A lysine sits in a loop beside a largely hydrophobic site on our target, the liver-type fatty acid-binding protein of Takifugu rubripes. It offers a binder both a charge to pair with and a long side chain to lean against.

Here is the target: MSFSGKYQQVSQENFEPFMKAIGLPDEVIQQVKELKSTSEIEQNGNDFKITITTGPKVTVNKFTIGKETEMDTITGEKIKTVFHLDGNKLKVSLKGIESVTELADPNTITMTLGDVVYKTTSKRM

And here is our starting minibinder: QSILEMFVEVLERLIERGNEGAFFLVLQILHLYYPDSDVEYMREYPRILALYRKRKAERERAANQ

In silico complex, binder last:
């Protein structure tokens, strides 16, 4: 199965407990929990381009599985990481946070941050 | 207290604690929530980055002593 497609986030789990633990006030959490992302994934073999649109912002990440990728971060720091593809799971670690994006069925991707602490579900459009 | 002020207070606290992972997550959320046309956001964002970089450099120097 290919990850290629355009996906709309339809649900999320554990956002509020996760953000409260970090220290965000409830008022902020209620405002930001309504942000939903649209993701466009282009996969050609091991080469990926992922474009994520959230509210007024668009981010683009390009990488090749197994190759060291230097990523520009929102702090201006450049970090080096490696994206791994394990069957239907795309894995990466950034700043000590593990991310797993899974193609759960032909029309559904899920993304989990940390050990299943925060999870989003997106459906193919 | 505005939503922006609440964000800034949390980010400053995370910088002081050295919790880079949580800082990146909250900073990313702030970045996604505000448009680049928002004047107060655009004023605060560079200031928060400068504070983060300053405190990170201070922690790294202390760790090397």
């Amino acid at each position: 199965m290919s990850f290629s497609g355009k996906y709309q986030q339809v649900s999320q789990e554990n956002f509020e407990p996760f953000m409260k633990a970090i220290g965000l006030p409830d008022e902020v959490i209620q405002q930001v929990k309504e942000l939903k992302s649209t993701s466009e994934i282009e996969q050609n073999g091991n080469d990926f381009k992922i474009t994520i649109t959230t509210g007024p912002k668009v981010t683009v990440n390009k990488f090749t599985i197994g190759k060291e990728t230097e990523m520009d971060t929102i702090t201006g720091e450049k970090i080096k990481t490696v994206f791994h593809l394990d069957g239907n799971k795309l894995k990466v670690s950034l700043k000590g946070i593990e991310s797993v994006t899974e193609l759960a069925d032909p029309n559904t991707i899920t993304m989990t941050l940390g050990d299943v602490v925060y999870k989003t579900t997106s459906k193919r459009m | 207290q505005s939503i922006l002020e609440m964000f800034v207070e949390v980010l400053e606290r995370l910088i002081e604690r050295g919790n880079e992972g949580a800082f990146f997550l909250v900073l990313q959320i702030l970045h996604l929530y505000y448009p680049d046309s928002d004047v107060e956001y655009m004023r605060e964002y560079p200031r928060i980055l400068a504070l983060y970089r300053k405190r990170k450099a201070e922690r790294e120097r202390a760790a090397n002593q």

All structures here are predicted, and all outcomes are computed from their interfaces rather than measured.

The binder has three helices. The first lies along the target's Val28, the second runs across the site toward that lysine, Lys57, and the third meets the target loop around Thr75.

We begin with isoleucine 29 to threonine, in the binder's second helix, where isoleucine touches the target's Met19 and Val32. With this mutation, predicted affinity falls. Threonine keeps only Val32, and is probably too small and polar for this greasy patch.

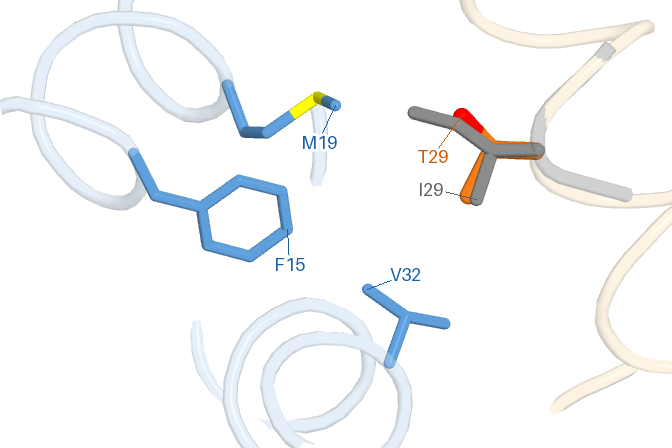
Isoleucine 29 to threonine, with the old side chain gray, the new one orange, and target Phe15, Met19 and Val32 blue. Dashes in these pictures mark polar contacts in a single prediction; a bond that most other predictions lack is treated as absent in the text.

Step two combines glutamate 12 to lysine, leucine 32 to aspartate and tyrosine 34 to phenylalanine. Glutamate has no steady partner, leucine touches target Thr54 and Lys57, and tyrosine's backbone bonds to Lys57. Predicted affinity is retained, so we keep the start. Aspartate holds only Thr54, while the backbone bond survives, needing no hydroxyl.

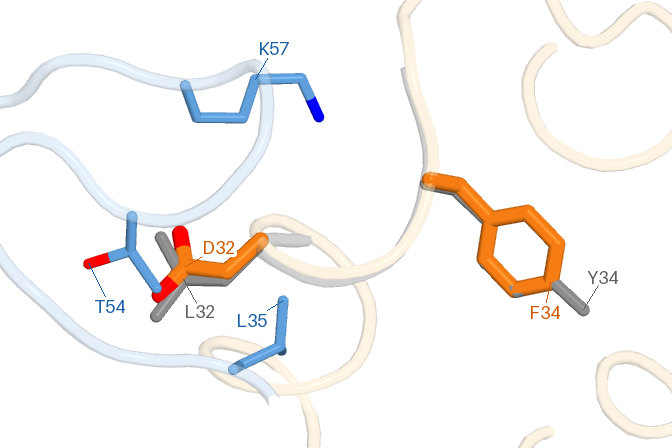
Leucine 32 to aspartate and tyrosine 34 to phenylalanine, near target Thr54 and Lys57.

Next come phenylalanine 24 to asparagine, isoleucine 29 to valine and tyrosine 34 to tryptophan. Phenylalanine covers target Thr73, Thr75 and Lys95. The complex is expected to form far less readily. Asparagine meets target Ile74 instead, and valine misses Met19, so lost hydrophobic packing may be responsible.

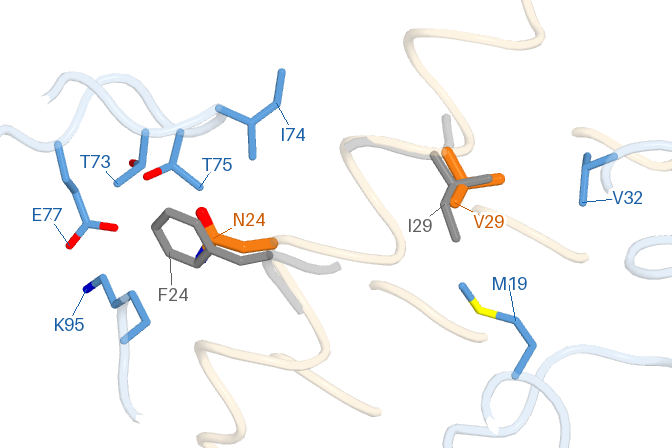
Phenylalanine 24 to asparagine and isoleucine 29 to valine, near target Met19, Ile74 and Lys95.

Step four takes leucine 32 to asparagine, beside target Thr54 and Lys57, and arginine 53 to leucine, where arginine bonds to target Thr75's backbone. Modelled affinity rises slightly, making this the running best. Asparagine keeps Thr54, leucine meets target Glu77, and binder Tyr41 bonds to Lys57. That bond appeared without benefit in step two, so the cause is unclear.

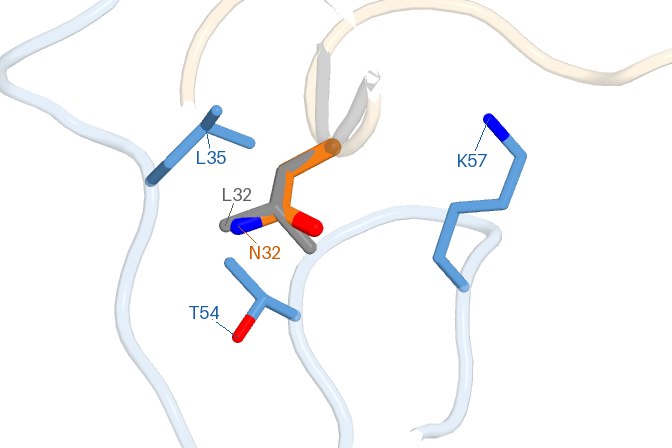
Leucine 32 to asparagine, near target Leu35, Thr54 and Lys57.

Now we change leucine 53 to tyrosine, where the third helix rests on target Glu77. Computed affinity matches the running best, which we keep. Tyrosine bonds to the backbones of target Thr75 and Glu77, but binder Tyr41 and Tyr52 lose hydrogen bonds, perhaps cancelling the benefit.

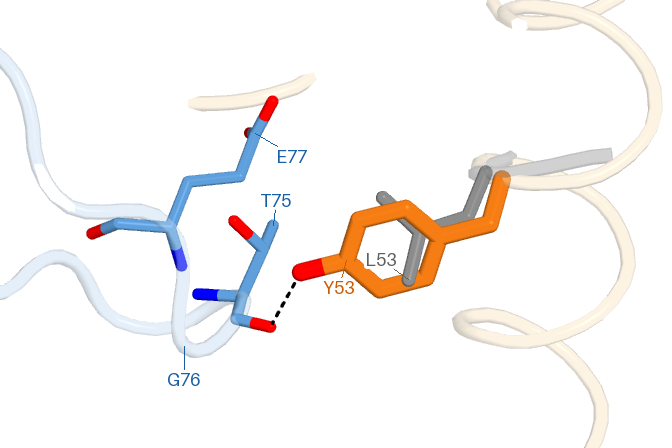
Leucine 53 to tyrosine, near target Thr75, Gly76 and Glu77.

Step six is alanine 22 to lysine, early in the second helix, against target Ile22. The complex is predicted to form more readily, and we carry lysine forward. It still touches Ile22 and bonds to target Ala21's backbone, while binder Val26 also reaches Ile22. A closer fit around this helix end may help.

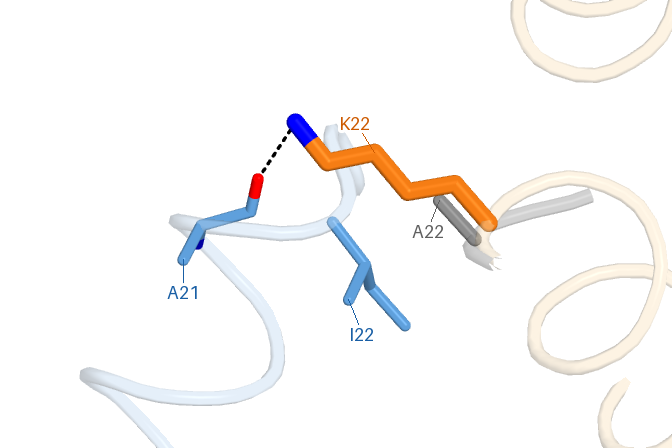
Alanine 22 to lysine, near target Ala21 and Ile22.

Then we try glutamate 12 to lysine, away from the interface, lysine 22 to histidine, beside target Ala21 and Ile22, and tyrosine 34 to leucine, beside target Lys57. Predicted affinity stays where it was, as does the running best. Leucine preserves the backbone bond. Histidine loses the Ala21 bond, suggesting that it is dispensable.

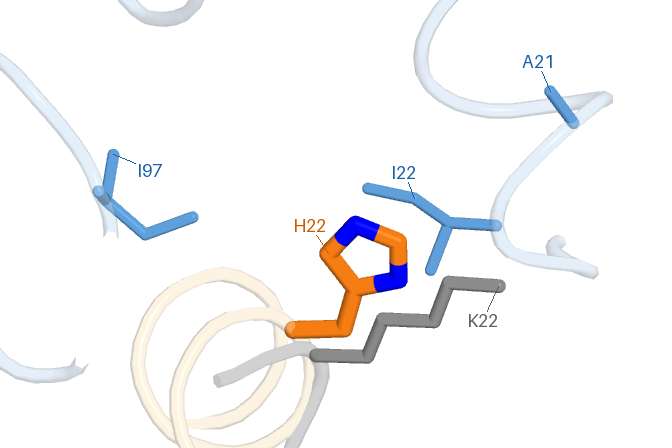
Lysine 22 to histidine, near target Ala21, Ile22 and Ile97.

Step eight brings isoleucine 3 to tyrosine, phenylalanine 23 to glutamate and leucine 25 to tryptophan. On the target, isoleucine touches Glu27, Val28 and Gln31, phenylalanine grazes Thr75, and leucine nestles among Phe18, Ile22 and Ile97. Predicted affinity is greatly diminished, and the binder cannot be placed reliably. Crowding by tryptophan is one possible cause.

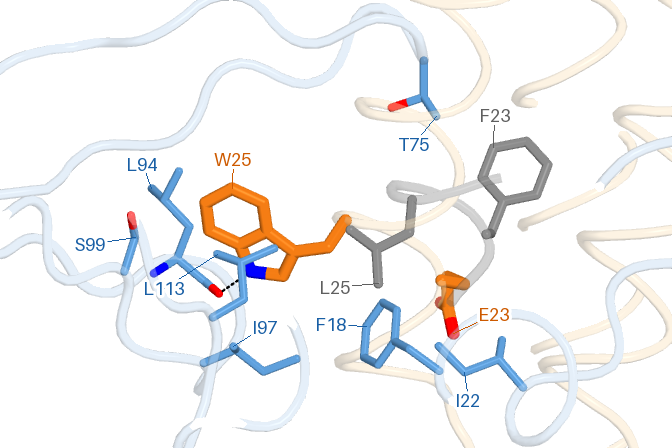
Leucine 25 to tryptophan and phenylalanine 23 to glutamate, near target Phe18, Thr75 and Ile97.

Consider lysine 22 to proline with phenylalanine 24 to methionine. Lysine meets target Ala21 and Ile22, and phenylalanine spans target Thr73 to Thr75 and Lys95. The complex is expected to form as readily, and neither mutation is kept. Proline makes only glancing contact, but methionine retains the ring's partners, apparently a fair hydrophobic substitute.

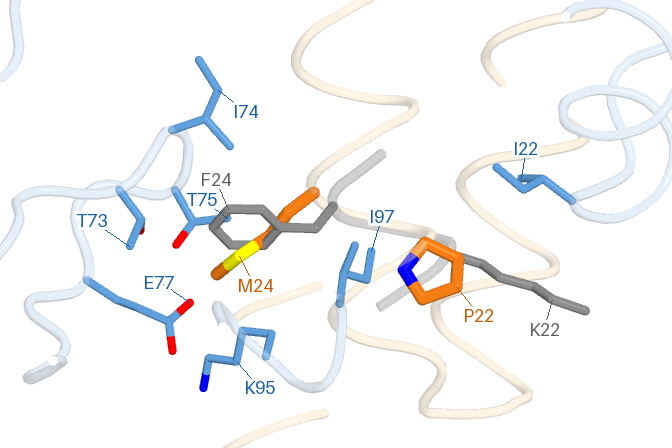
Phenylalanine 24 to methionine and lysine 22 to proline, near target Ile22, Thr73 and Lys95.

Step ten makes isoleucine 29 to leucine, tyrosine 33 to asparagine and proline 35 to valine. Their target partners are, respectively, Met19 and Val32; Gln31, Val32 and Leu35; and Pro56. Modelled affinity holds level, and the running best stands. Leucine keeps Met19, asparagine Val32, and valine Pro56. Reaching Met19 may be what separates leucine from threonine and valine at position 29.

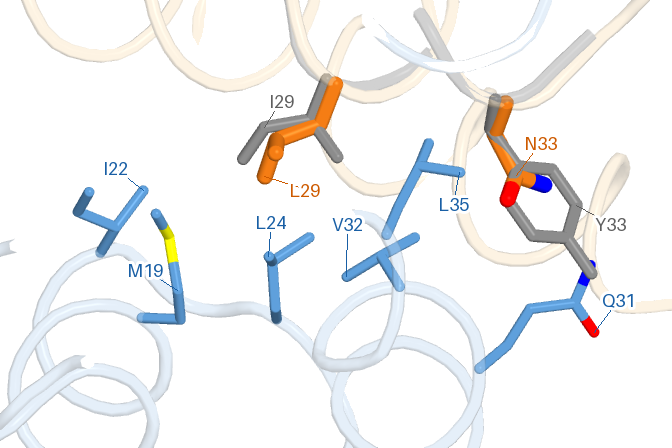
Tyrosine 33 to asparagine and isoleucine 29 to leucine, near target Met19, Gln31 and Val32.

Now take methionine 6 to arginine, glutamate 20 to arginine and glutamine 28 to phenylalanine. On the target, methionine touches Pro25, Glu27 and Val28, glutamate pairs with Lys95, and glutamine touches Ile74. Computed affinity is sharply diminished, with no dependable bound arrangement. Lost packing or a positive charge facing Lys95 could contribute, but we cannot separate them.

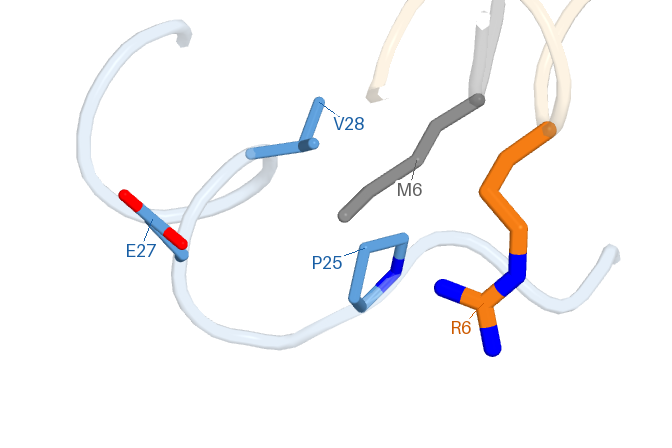
Methionine 6 to arginine, near target Pro25, Glu27 and Val28.

Step twelve combines isoleucine 3 to histidine, asparagine 32 to valine and proline 35 to glutamine, which face target Val28, Thr54 and Pro56 respectively. The complex is predicted to form much less readily. Histidine bonds to target Glu27 and valine adds target Leu35, but glutamine only skims Pro56. Binder Met6 and Phe7 lose contacts, suggesting a poorly seated first helix.

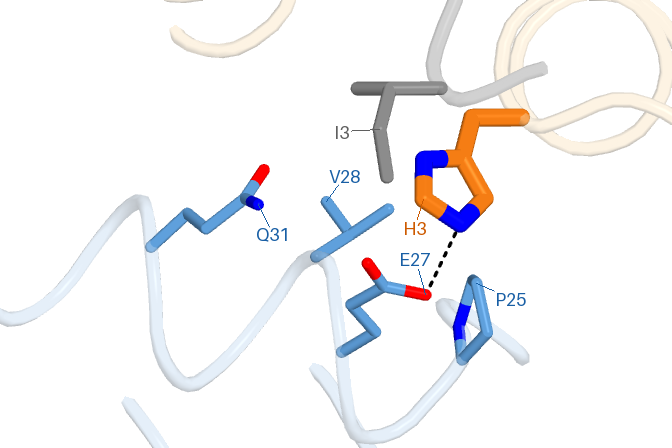
Isoleucine 3 to histidine, near target Glu27, Val28 and Gln31.

Next are glutamate 20 to tyrosine, phenylalanine 24 to tyrosine and tyrosine 52 to histidine. All the original residues contact target Lys95, and binder Tyr52 also bonds to target Glu77. Predicted affinity falls steeply. No trustworthy placement emerges, so disruption around Lys95 is only a guess.

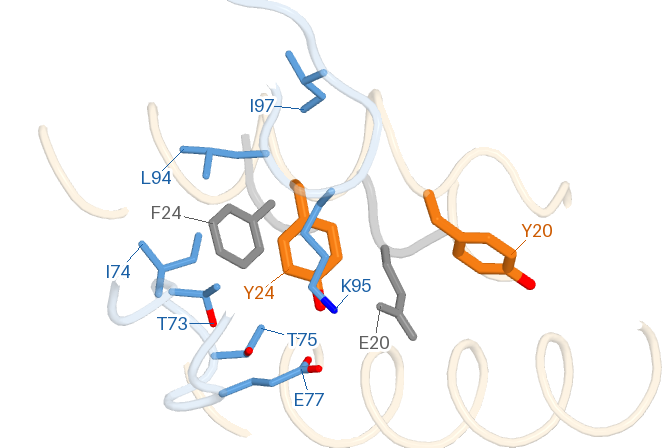
Phenylalanine 24 to tyrosine and glutamate 20 to tyrosine, near target Thr75, Glu77 and Lys95.

Step fourteen repeats lysine 22 to proline and phenylalanine 24 to methionine, adding leucine 49 to valine, where the third helix touches target Thr75. Modelled affinity is retained, and we adopt nothing. Proline rests on target Ile22, methionine on Thr73 and Thr75, and valine still reaches Thr75, so its shorter chain seems sufficient.

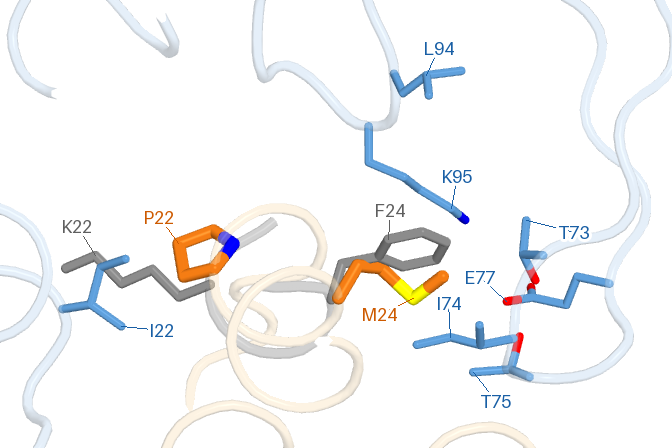
Phenylalanine 24 to methionine and lysine 22 to proline, near target Ile22, Thr73 and Thr75.

We turn to leucine 14 to histidine, glycine 21 to alanine and tyrosine 34 to methionine. Leucine grazes target Ile22, glycine grazes target Lys95 and Ile97, and tyrosine's backbone bonds to target Lys57. The complex is expected to form more readily, giving a new running best. Histidine bonds to Ile22's backbone, alanine's methyl meets Ile97, and methionine keeps the backbone bond. Either new contact could help, though neither is isolated.

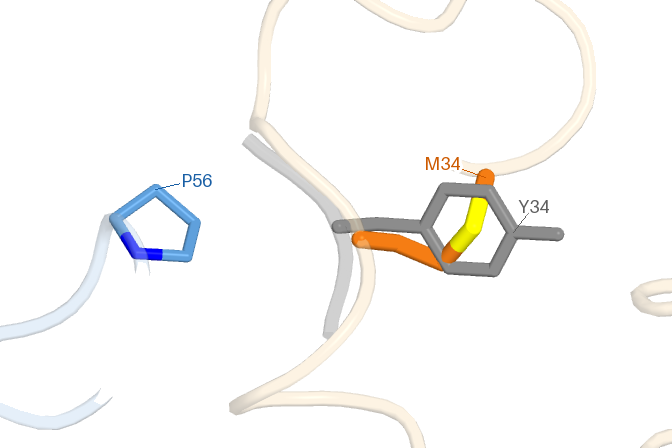
Tyrosine 34 to methionine, near target Pro56.

Step sixteen makes histidine 14 to leucine, lysine 22 to histidine and leucine 53 to arginine, whose target partners include Ile22, Ala21 and Glu77 respectively. Computed affinity falls. Arginine regains target Thr75's backbone, but the bonds to Ile22 and Ala21 disappear. Since histidine at 22 was tolerated earlier, the reversions at 14 and 53 are likelier causes.

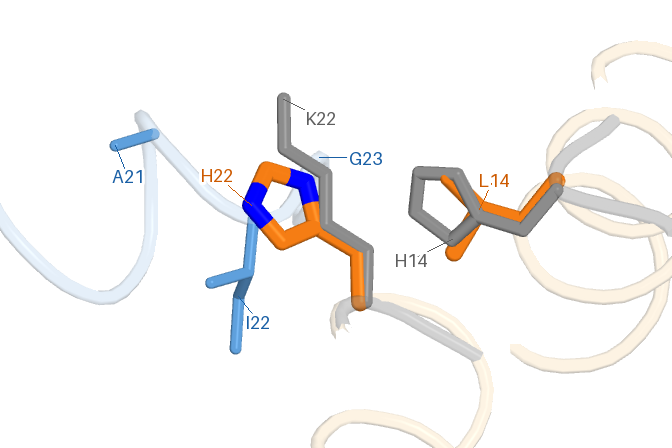
Lysine 22 to histidine and histidine 14 to leucine, near target Ala21, Ile22 and Gly23.

Now come leucine 27 to glycine and tyrosine 45 to arginine. Leucine leans on target Ile74, and tyrosine bonds to its backbone. Predicted affinity is on a par with the running best, which stays. Both replacements scarcely reach Ile74, but binder His31 now touches it, perhaps compensating.

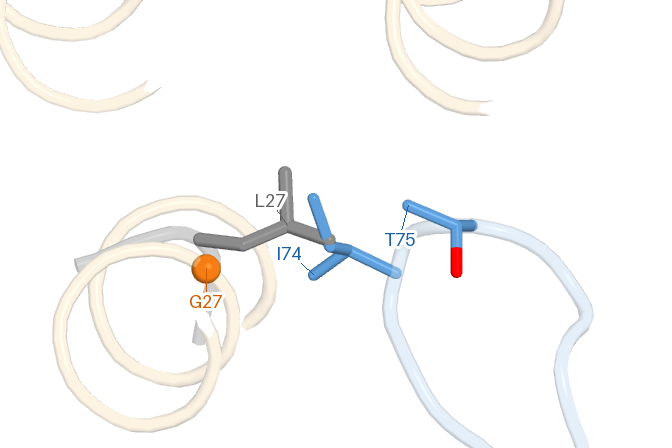
Leucine 27 to glycine, near target Ile74 and Thr75.

Step eighteen is arginine 13 to glutamine, where the first helix brushes target Gly23. The complex is predicted to form as readily, and we keep arginine. Glutamine finds no lasting partner, suggesting that this position contributes little.

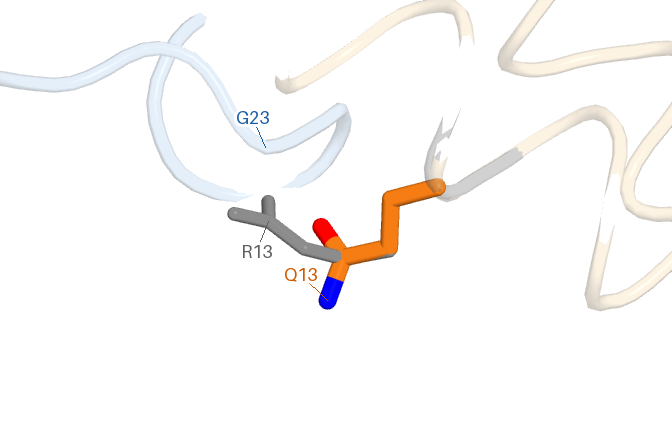
Arginine 13 to glutamine, near target Gly23.

The best design overall comes from step fifteen. It carries His14, Ala21, Lys22, Asn32, Met34 and Leu53, and its predicted binding is far better than the start's.

Here is its sequence: QSILEMFVEVLERHIERGNEAKFFLVLQILHNYMPDSDVEYMREYPRILALYLKRKAERERAANQ

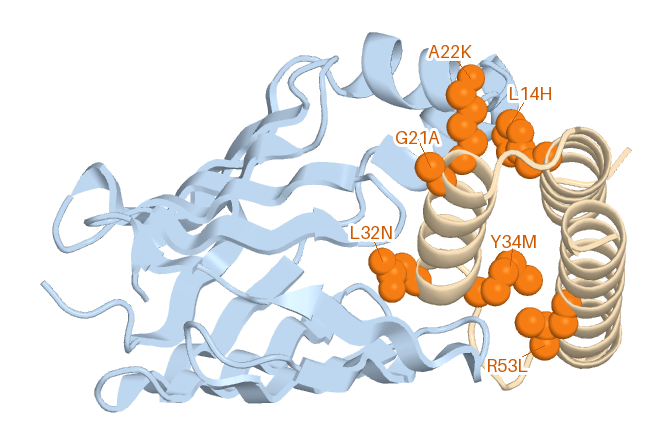
The whole final complex, with the target pale blue, the binder pale orange, and side chains that differ from the start as orange spheres.

So what does this target want? The predictions favor a hydrophobic face, with binder Ile3, Met6 and Phe7 along target Val28, and binder Leu25 among target Phe18, Ile22 and Ile97. Position 29 suits isoleucine or leucine, reaching target Met19, and position 24 suits phenylalanine or methionine.

Around that face, they favor lysine over alanine at binder position 22, and His14, Ala21 and Met34 as a group, with a slight gain from Asn32 and Leu53 together. Binder Glu20 and Tyr52 seem worth keeping as polar partners for target Lys95. Position 34 bonds through its backbone and accepts several side chains.

The predictions disfavor a small polar residue at 29. More tentatively, because these mutations came in groups, they warn against asparagine at 24, extra bulk at 25, polar or charged replacements at 3 and 6, and giving up the negative charge at 20.